Reshaping a minibinder against DsbA

The target is the thiol:disulfide interchange protein DsbA from Burkholderiaceae: MIHWTKGWKVPAISASVGALIAVGVAGWMHPNGDYKRTDTGYDLAQTRSVLATATASERNVVVDYFYYGCPHCRAFEPMLEVWAKQLGPTVILKRVPVTGGRPELAREAALFNALDSLGAIPRLQEAAFQAVARKADFPASDHDLAEWAREEGIEAQRLVDAYHAPDMLERIDAGDKAFRAMDLSAVPAIAVRGRWIVTPATAGSIEGMVGAMTGALGAAESPGS

The starting design is an 80-residue minibinder: SEIIRRLLESDDPEEWKRLLSQVPPEDRKEFMRELREALSDLGDEEKYGRLFDIMLEVVYEYLRNGGGNNSRYRFRFRFR

Predicted complex (target, then binder):
Amino acid sequence: MIHWTKGWKVPAISASVGALIAVGVAGWMHPNGDYKRTDTGYDLAQTRSVLATATASERNVVVDYFYYGCPHCRAFEPMLEVWAKQLGPTVILKRVPVTGGRPELAREAALFNALDSLGAIPRLQEAAFQAVARKADFPASDHDLAEWAREEGIEAQRLVDAYHAPDMLERIDAGDKAFRAMDLSAVPAIAVRGRWIVTPATAGSIEGMVGAMTGALGAAESPGS
Amino acid sequence: SEIIRRLLESDDPEEWKRLLSQVPPEDRKEFMRELREALSDLGDEEKYGRLFDIMLEVVYEYLRNGGGNNSRYRFRFRFR
Repeated sequence: MIHWTKGWKVPAISASVGALIAVGVAGWMHPNGDYKRTDTGYDLAQTRSVLATATASERNVVVDYFYYGCPHCRAFEPMLEVWAKQLGPTVILKRVPVTGGRPELAREAALFNALDSLGAIPRLQEAAFQAVARKADFPASDHDLAEWAREEGIEAQRLVDAYHAPDMLERIDAGDKAFRAMDLSAVPAIAVRGRWIVTPATAGSIEGMVGAMTGALGAAESPGS
Repeated sequence: SEIIRRLLESDDPEEWKRLLSQVPPEDRKEFMRELREALSDLGDEEKYGRLFDIMLEVVYEYLRNGGGNNSRYRFRFRFR
């Protein structure tokens, strides 16, 4: 039975859609799919600080903080995609690349932001993870980017132009600022409703993150200051 | 616009780095828009891409070196 509408109550097995969702993703949906071992202590204090500044629209948002060269982020991506397809129409998944001030990760963030501006993330997020996994400095040049675009069926000049958008550095900086505002230092990190932080460490495993995210999405909390 | 004029007239990457580092953070978006337009009018999109890459390095080189302790600027991405 799903109890996620009861606030602090943790779903017994699945948080969103019972048998249909469980059948579709049974390989990684744990019987212990609650958020019990996630961020209910320390991260709640940080989440409350962030929640005090959150808008109403942010309370219906789940944010995935990642970078393409992150092995755990790559391993989690297929699970996140399946989980996200089961979200209700009022909850939005956002992906936010982070750099930690490292130029190689800024190039990865520019790649994500370019793909996102072209509407290509639903199709190409996994391919982008694979491109960076194969070559750690990807994209090292416009030539690399253009070659990859052709392989993935994007017009090469459109991707290169989007990668060099005049506001690109501003967009990358905004993602890092959001990440820092939550006092985070590791990825993957999932911010649920601007309130709860789920990581592999607090969920016990990458596999446990889905259940913790489902529980956090269903949790109700009194408005805090 | 004086920085853009000097960038258009120069082929020296060290001069480019010096000039780009003079652009205040709050002006970068509009500066890069003007720079892109100027180089597009000259048909030199390749130079714009090179200048963009140098601007990115200028921004992130400062962050990497600015605190004196490099560990302040890197994420700890070890998971159990």

All structures and binding effects here are computed predictions, not experimental measurements.

The binder's third helix lies near target Asp161, Pro166 and Asp167. Its fourth helix runs from target His164 across Leu169 to Gly101 and Pro103, and its tail reaches target Tyr67, Phe179 and Val187. Each step alters the current lead, the best design so far, and is judged against it. Substitutions always refer to the binder.

Step 1. What does Asp27Glu/Tyr60Ala do to the starting design?

Result: The variant is more likely to bind, by the model, and becomes the current lead. Binder Ala60 keeps the tyrosine's contacts with target Gly101 and Pro103 but gives up Ala106. The binder shifts, bringing its Val59 against target Leu169 and its Leu63 against target Asp173 and Asp176. A smaller side chain may let the helix settle closer. Position 27 makes no lasting contact either way, though its effect is not separated.

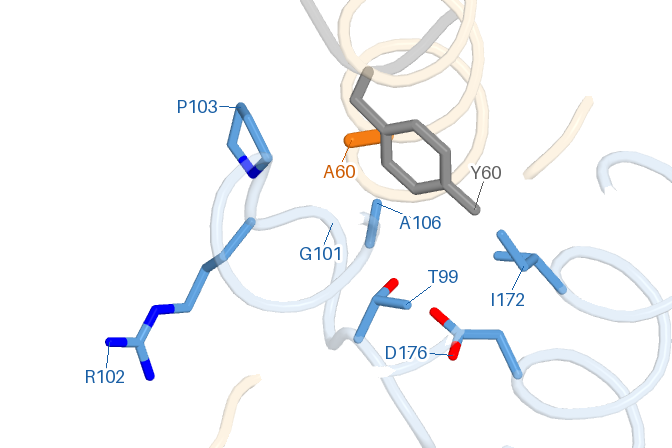
Tyr60Ala near target Gly101 and Pro103, with the old side chain gray, the new one orange and target residues blue. Each close-up shows one of several predicted models, with close polar atoms joined by dashes; some don't hold up in repeat predictions, and the text doesn't count them.

Step 2. How does Arg64Glu/Phe79Ile fare?

Result: It is predicted to be severely damaging. In the lead, binder Arg64 hydrogen-bonds to the backbone of target Gly101, while Phe79 only grazes target Tyr67. Glutamate cannot donate that bond, a possible cause, but the variant has no reliable placement to inspect.

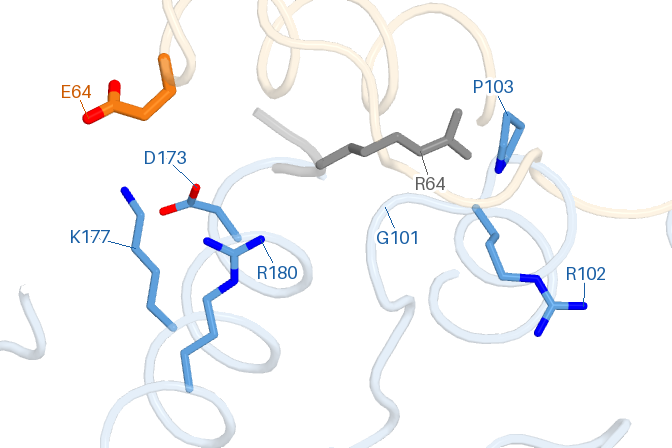
Arg64Glu, overlaid on the lead's pose, near target Gly101 and Arg102.

Step 3. What follows from Leu56Phe/Tyr73Arg?

Result: By the model, binding becomes far less likely, and the binder's position is uncertain. Its Leu56 had fitted among target Ala106, Arg107, Tyr163 and Leu169, where a rigid ring may be too bulky. Binder Tyr73 had brushed target Arg180, so an arginine there could also add repulsion.

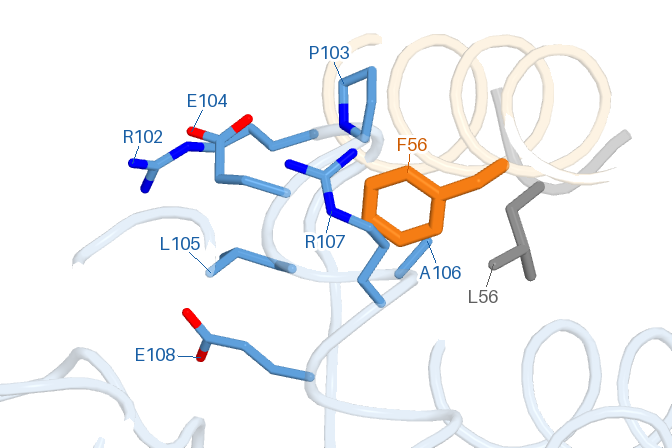
Leu56Phe, overlaid on the lead's pose, near target Ala106 and Arg107.

Step 4. What is the effect of Arg64Ala/Phe75Asp?

Result: The pair is predicted to be very damaging. The binder moves, and its Ala64 makes a backbone hydrogen bond to target Arg180 in place of the arginine's bond to Gly101. Binder Phe75 had rested on target Gly100, Asp176 and Phe179, whereas aspartate finds no steady partner. A carboxylate probably suits this partly nonpolar, partly acidic patch poorly, although either substitution could be responsible.

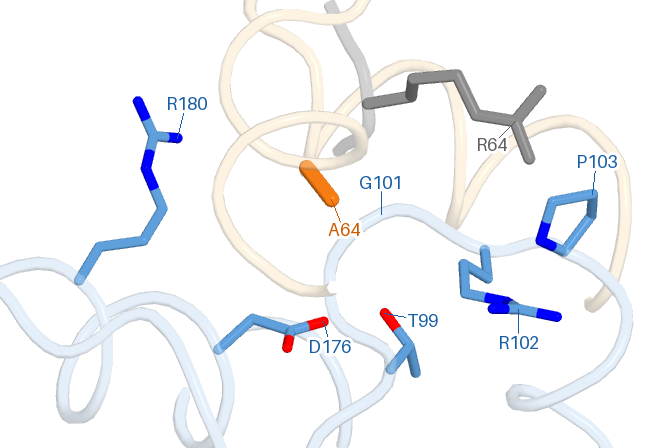
Arg64Ala beside target Gly101 and Arg180.

Step 5. How does Tyr48Leu/Phe77Tyr compare with the lead?

Result: This design is much less likely to bind, by the model, and cannot be placed with confidence. Binder Tyr48 had lain against target His164, and binder Phe77 among target residues including Tyr67, Val98, Leu105 and Val187. Losing the ring at 48 may weaken packing, or the added hydroxyl at 77 may fit badly in its greasy surroundings.

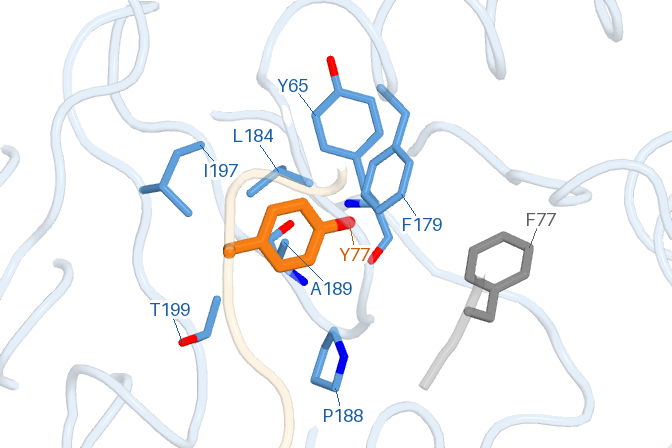
Phe77Tyr, overlaid on the lead's pose, near target Phe179, Leu184 and Pro188.

Step 6. What happens with Tyr73His/Phe77Glu?

Result: It is predicted to be tolerated, with no clear gain, so the lead stays. Neither new residue holds a target contact. The pose shifts, however, and binder Phe79 moves onto target Val98 and Thr99, part of the surface Phe77 had covered. The tail seems able to compensate with a neighboring ring.

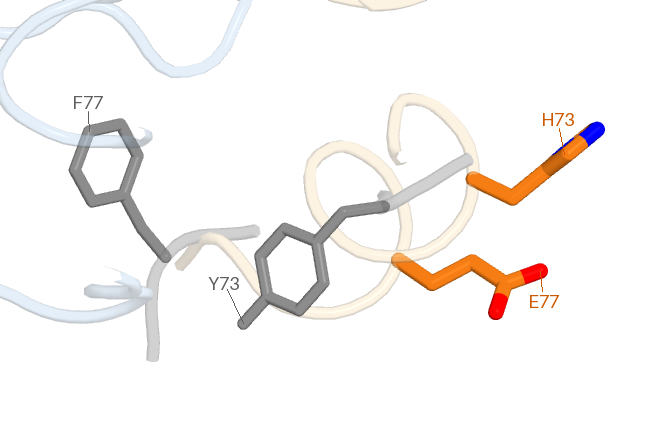
Phe77Glu and Tyr73His, with the old binder overlaid on the new pose.

Step 7. What does Arg64Tyr/Asn70Tyr/Arg74Tyr bring?

Result: The model makes binding far less likely and settles on no dependable pose. Binder Asn70 and Arg74 had no stable contacts to lose. That casts suspicion on removing Arg64's bond to target Gly101, though three new rings could also disturb the helix end and tail.

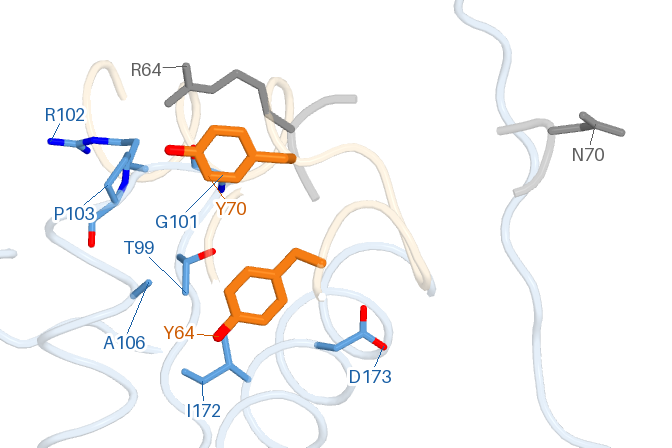
Arg64Tyr and Asn70Tyr, overlaid on the lead's pose, near target Gly101 and Pro103.

Step 8. How does Phe52Thr/Tyr73Asn turn out?

Result: Heavy damage is predicted, with no trustworthy placement. Binder Phe52 had nestled against target Tyr163, His164, Met168 and Leu169, whereas Tyr73 hardly reached the target. Threonine is probably too small to fill the space the ring leaves.

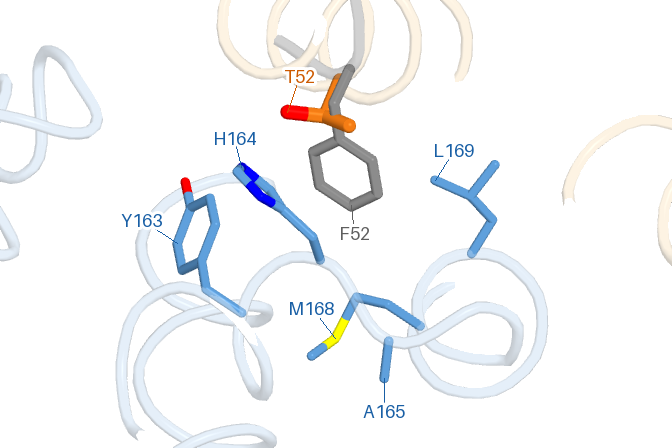
Phe52Thr, overlaid on the lead's pose, near target Tyr163, His164 and Met168.

Step 9. What comes of Lys29Asn/Leu63Asn?

Result: Binding is about as likely as before, by the model, and the lead is unchanged. Binder Asn29 only skims target Pro166 and Asp167, where lysine had packed. Binder Asn63 stays against target Asp176 and replaces leucine's packing on Asp173 with a hydrogen bond. Elsewhere, binder Asp53 gains a bond to target Tyr163 while binder Ala60 loses contact, so gains and losses may cancel.

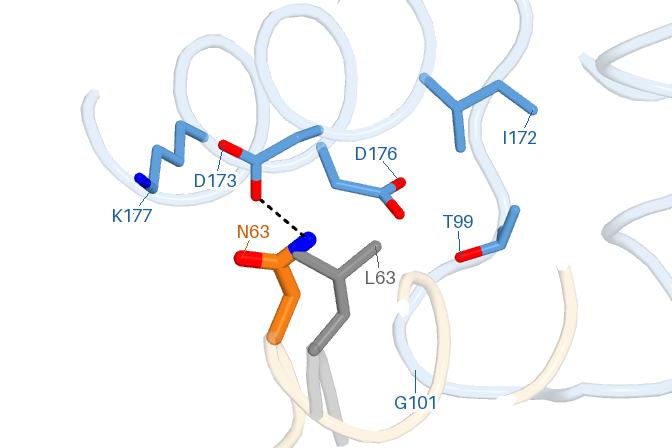
Leu63Asn beside target Asp173 and Asp176.

Step 10. What about Asn65Arg/Ser71Tyr/Arg78Tyr?

Result: The set is predicted to be tolerated but is not carried forward. Binder position 65 still has no steady contact, 71 loses a faint touch on target Arg180, and 78 loses its hydrogen bond to target Ser185. These peripheral contacts appear dispensable.

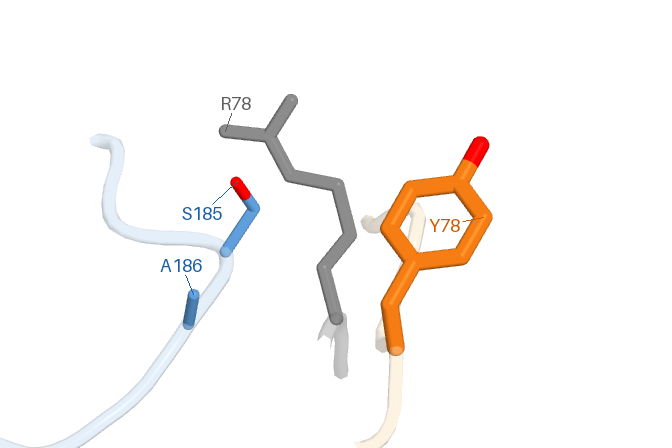
Arg78Tyr beside target Ser185 and Ala186.

Step 11. Where does Phe52Asn/Asn65Trp leave the design?

Result: It is far less likely to bind, by the model, and its pose is unresolved. Binder Asn65 had no lasting contact and accepted arginine in step 10. The likelier cause is again a small polar residue replacing the ring against target Tyr163 and His164, though the tryptophan may contribute.

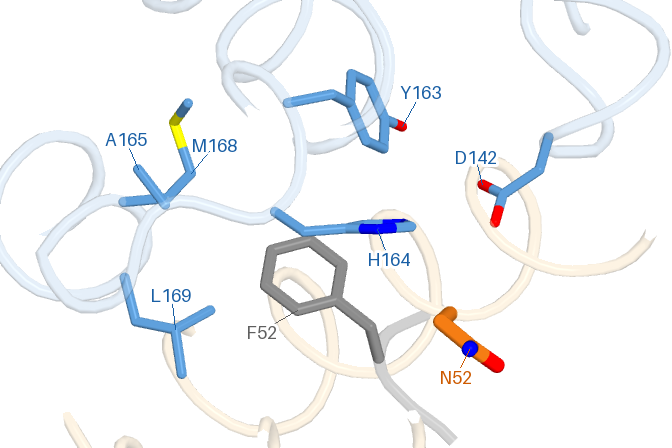
Phe52Asn, overlaid on the lead's pose, near target Tyr163, His164 and Leu169.

Step 12. How does the design respond to Arg28Trp/Phe52Tyr?

Result: The pair is predicted to be advantageous and joins the current lead. Binder Tyr52 keeps a ring against target Tyr163 and His164, giving up Met168 and Leu169 but adding a hydrogen bond to the Tyr163 backbone. Binder Trp28 meets target Leu169 as arginine did, with a broader nonpolar face. Either change could supply the gain.

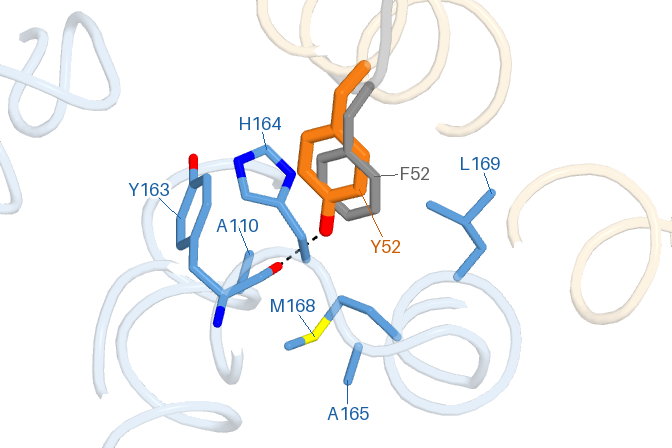
Phe52Tyr beside target Tyr163 and His164.

Step 13. What does Ala60Trp/Arg64Gln/Gly67Trp do?

Result: It is predicted to be highly damaging, and no convincing pose emerges. Binder Ala60 had sat close against target Gly101, Arg102 and Pro103, probably leaving little room for tryptophan. The variant also replaces the arginine bonded to target Gly101 and puts bulk where glycine had grazed target Lys177 and Arg180, so the blame cannot be assigned.

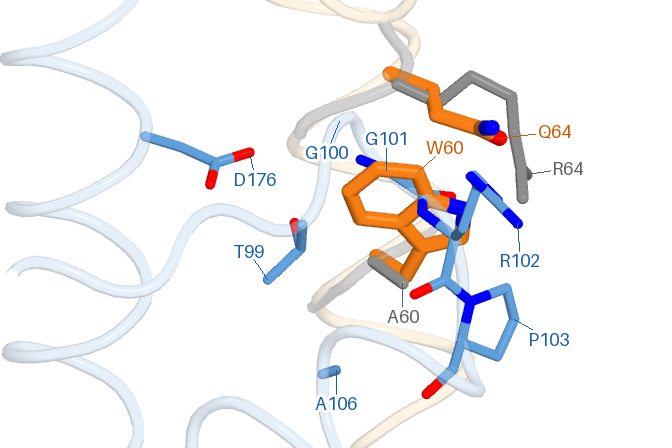
Ala60Trp and Arg64Gln, overlaid on the lead's pose, near target Gly101, Arg102 and Pro103.

Step 14. What is the outcome of Trp28Phe/Lys29Pro?

Result: By the model, the variant is much less likely to bind. Binder Phe28 still touches target Leu169, while Pro29 keeps target Glu170 but loses lysine's contacts with Pro166 and Asp167. With other contacts both gained and lost, the interface does not explain so large a drop. Proline may strain the third helix, since it lacks a backbone hydrogen-bond donor.

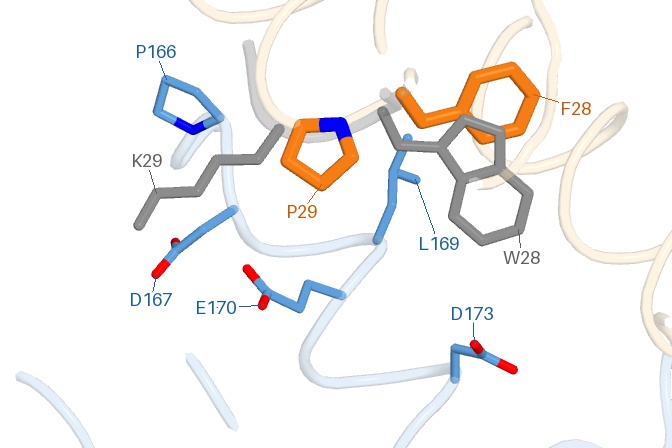
Lys29Pro and Trp28Phe near target Pro166, Leu169 and Glu170.

Step 15. How does Tyr48Phe/Leu63Ile/Phe75Trp perform?

Result: Binding becomes more likely, by the model, and all three substitutions enter the current lead. Binder Phe48 stays on target His164, suggesting the hydroxyl is unnecessary. Binder Ile63 keeps target Asp176 and trades Asp173 for Gly101. Binder Trp75 retains target Gly100 and Phe179 and also reaches Arg180, whose charged group can pair well with an indole ring. Their separate contributions are unknown.

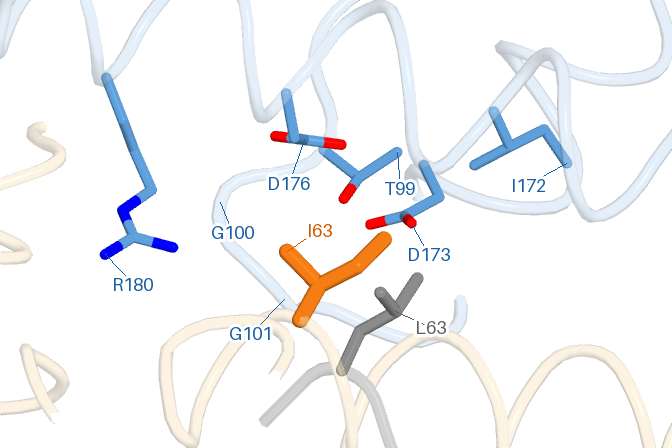
Leu63Ile beside target Gly101, Asp173 and Asp176.

Step 16. What changes with Arg36His/Asp53Val?

Result: The pair is predicted to be neutral, and the lead stands. Binder Arg36's salt bridge to target Asp161 gives way to a glancing histidine contact with His164, and position 53 remains at the fringe near target Ala140. The salt bridge seems to add little.

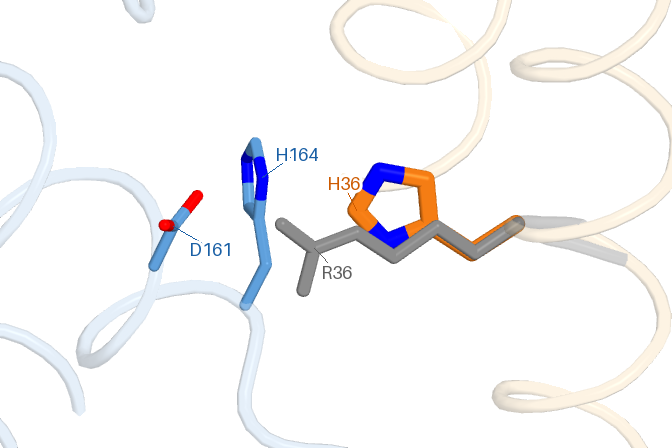
Arg36His near target Asp161 and His164.

The best design overall is the lead from step 15, which is far more likely to bind than the start, by the model, and has a confidently predicted interface. It carries Asp27Glu/Arg28Trp/Tyr48Phe/Phe52Tyr/Tyr60Ala/Leu63Ile/Phe75Trp.

Its sequence is: SEIIRRLLESDDPEEWKRLLSQVPPEEWKEFMRELREALSDLGDEEKFGRLYDIMLEVVAEYIRNGGGNNSRYRWRFRFR

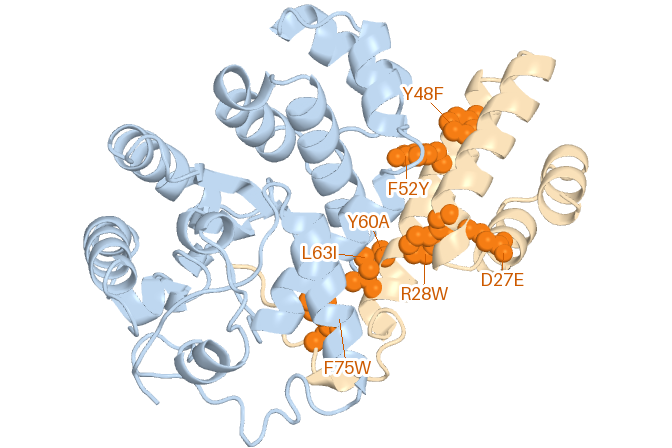
The whole final complex, with the target pale blue, the binder pale orange and side chains that differ from the start as orange spheres.

Against this target, the predictions favor an interface carried by the binder's fourth helix. That means aromatic rings at 48 and 52 against target His164, with tyrosine at 52 also bonding to the target Tyr163 backbone. Further along, they favor leucine at 56, a small residue at 60, isoleucine at 63 and arginine at 64, the last three gathered around target Gly101. On the flanks, they favor tryptophan at 28 over target Leu169 and a large aromatic at 75 against target Phe179. Binder Phe77 covers a nonpolar patch, although the tail can rearrange without it.

The predictions disfavor designs with small polar residues at 52, bulky rings at 56 or 60, aspartate at 75, proline at 29 or a replacement for Arg64, as well as Tyr48Leu paired with Phe77Tyr. Binder positions 36, 53, 71 and 78 look more forgiving. Because every step combines substitutions, each preference for a single position remains an inference.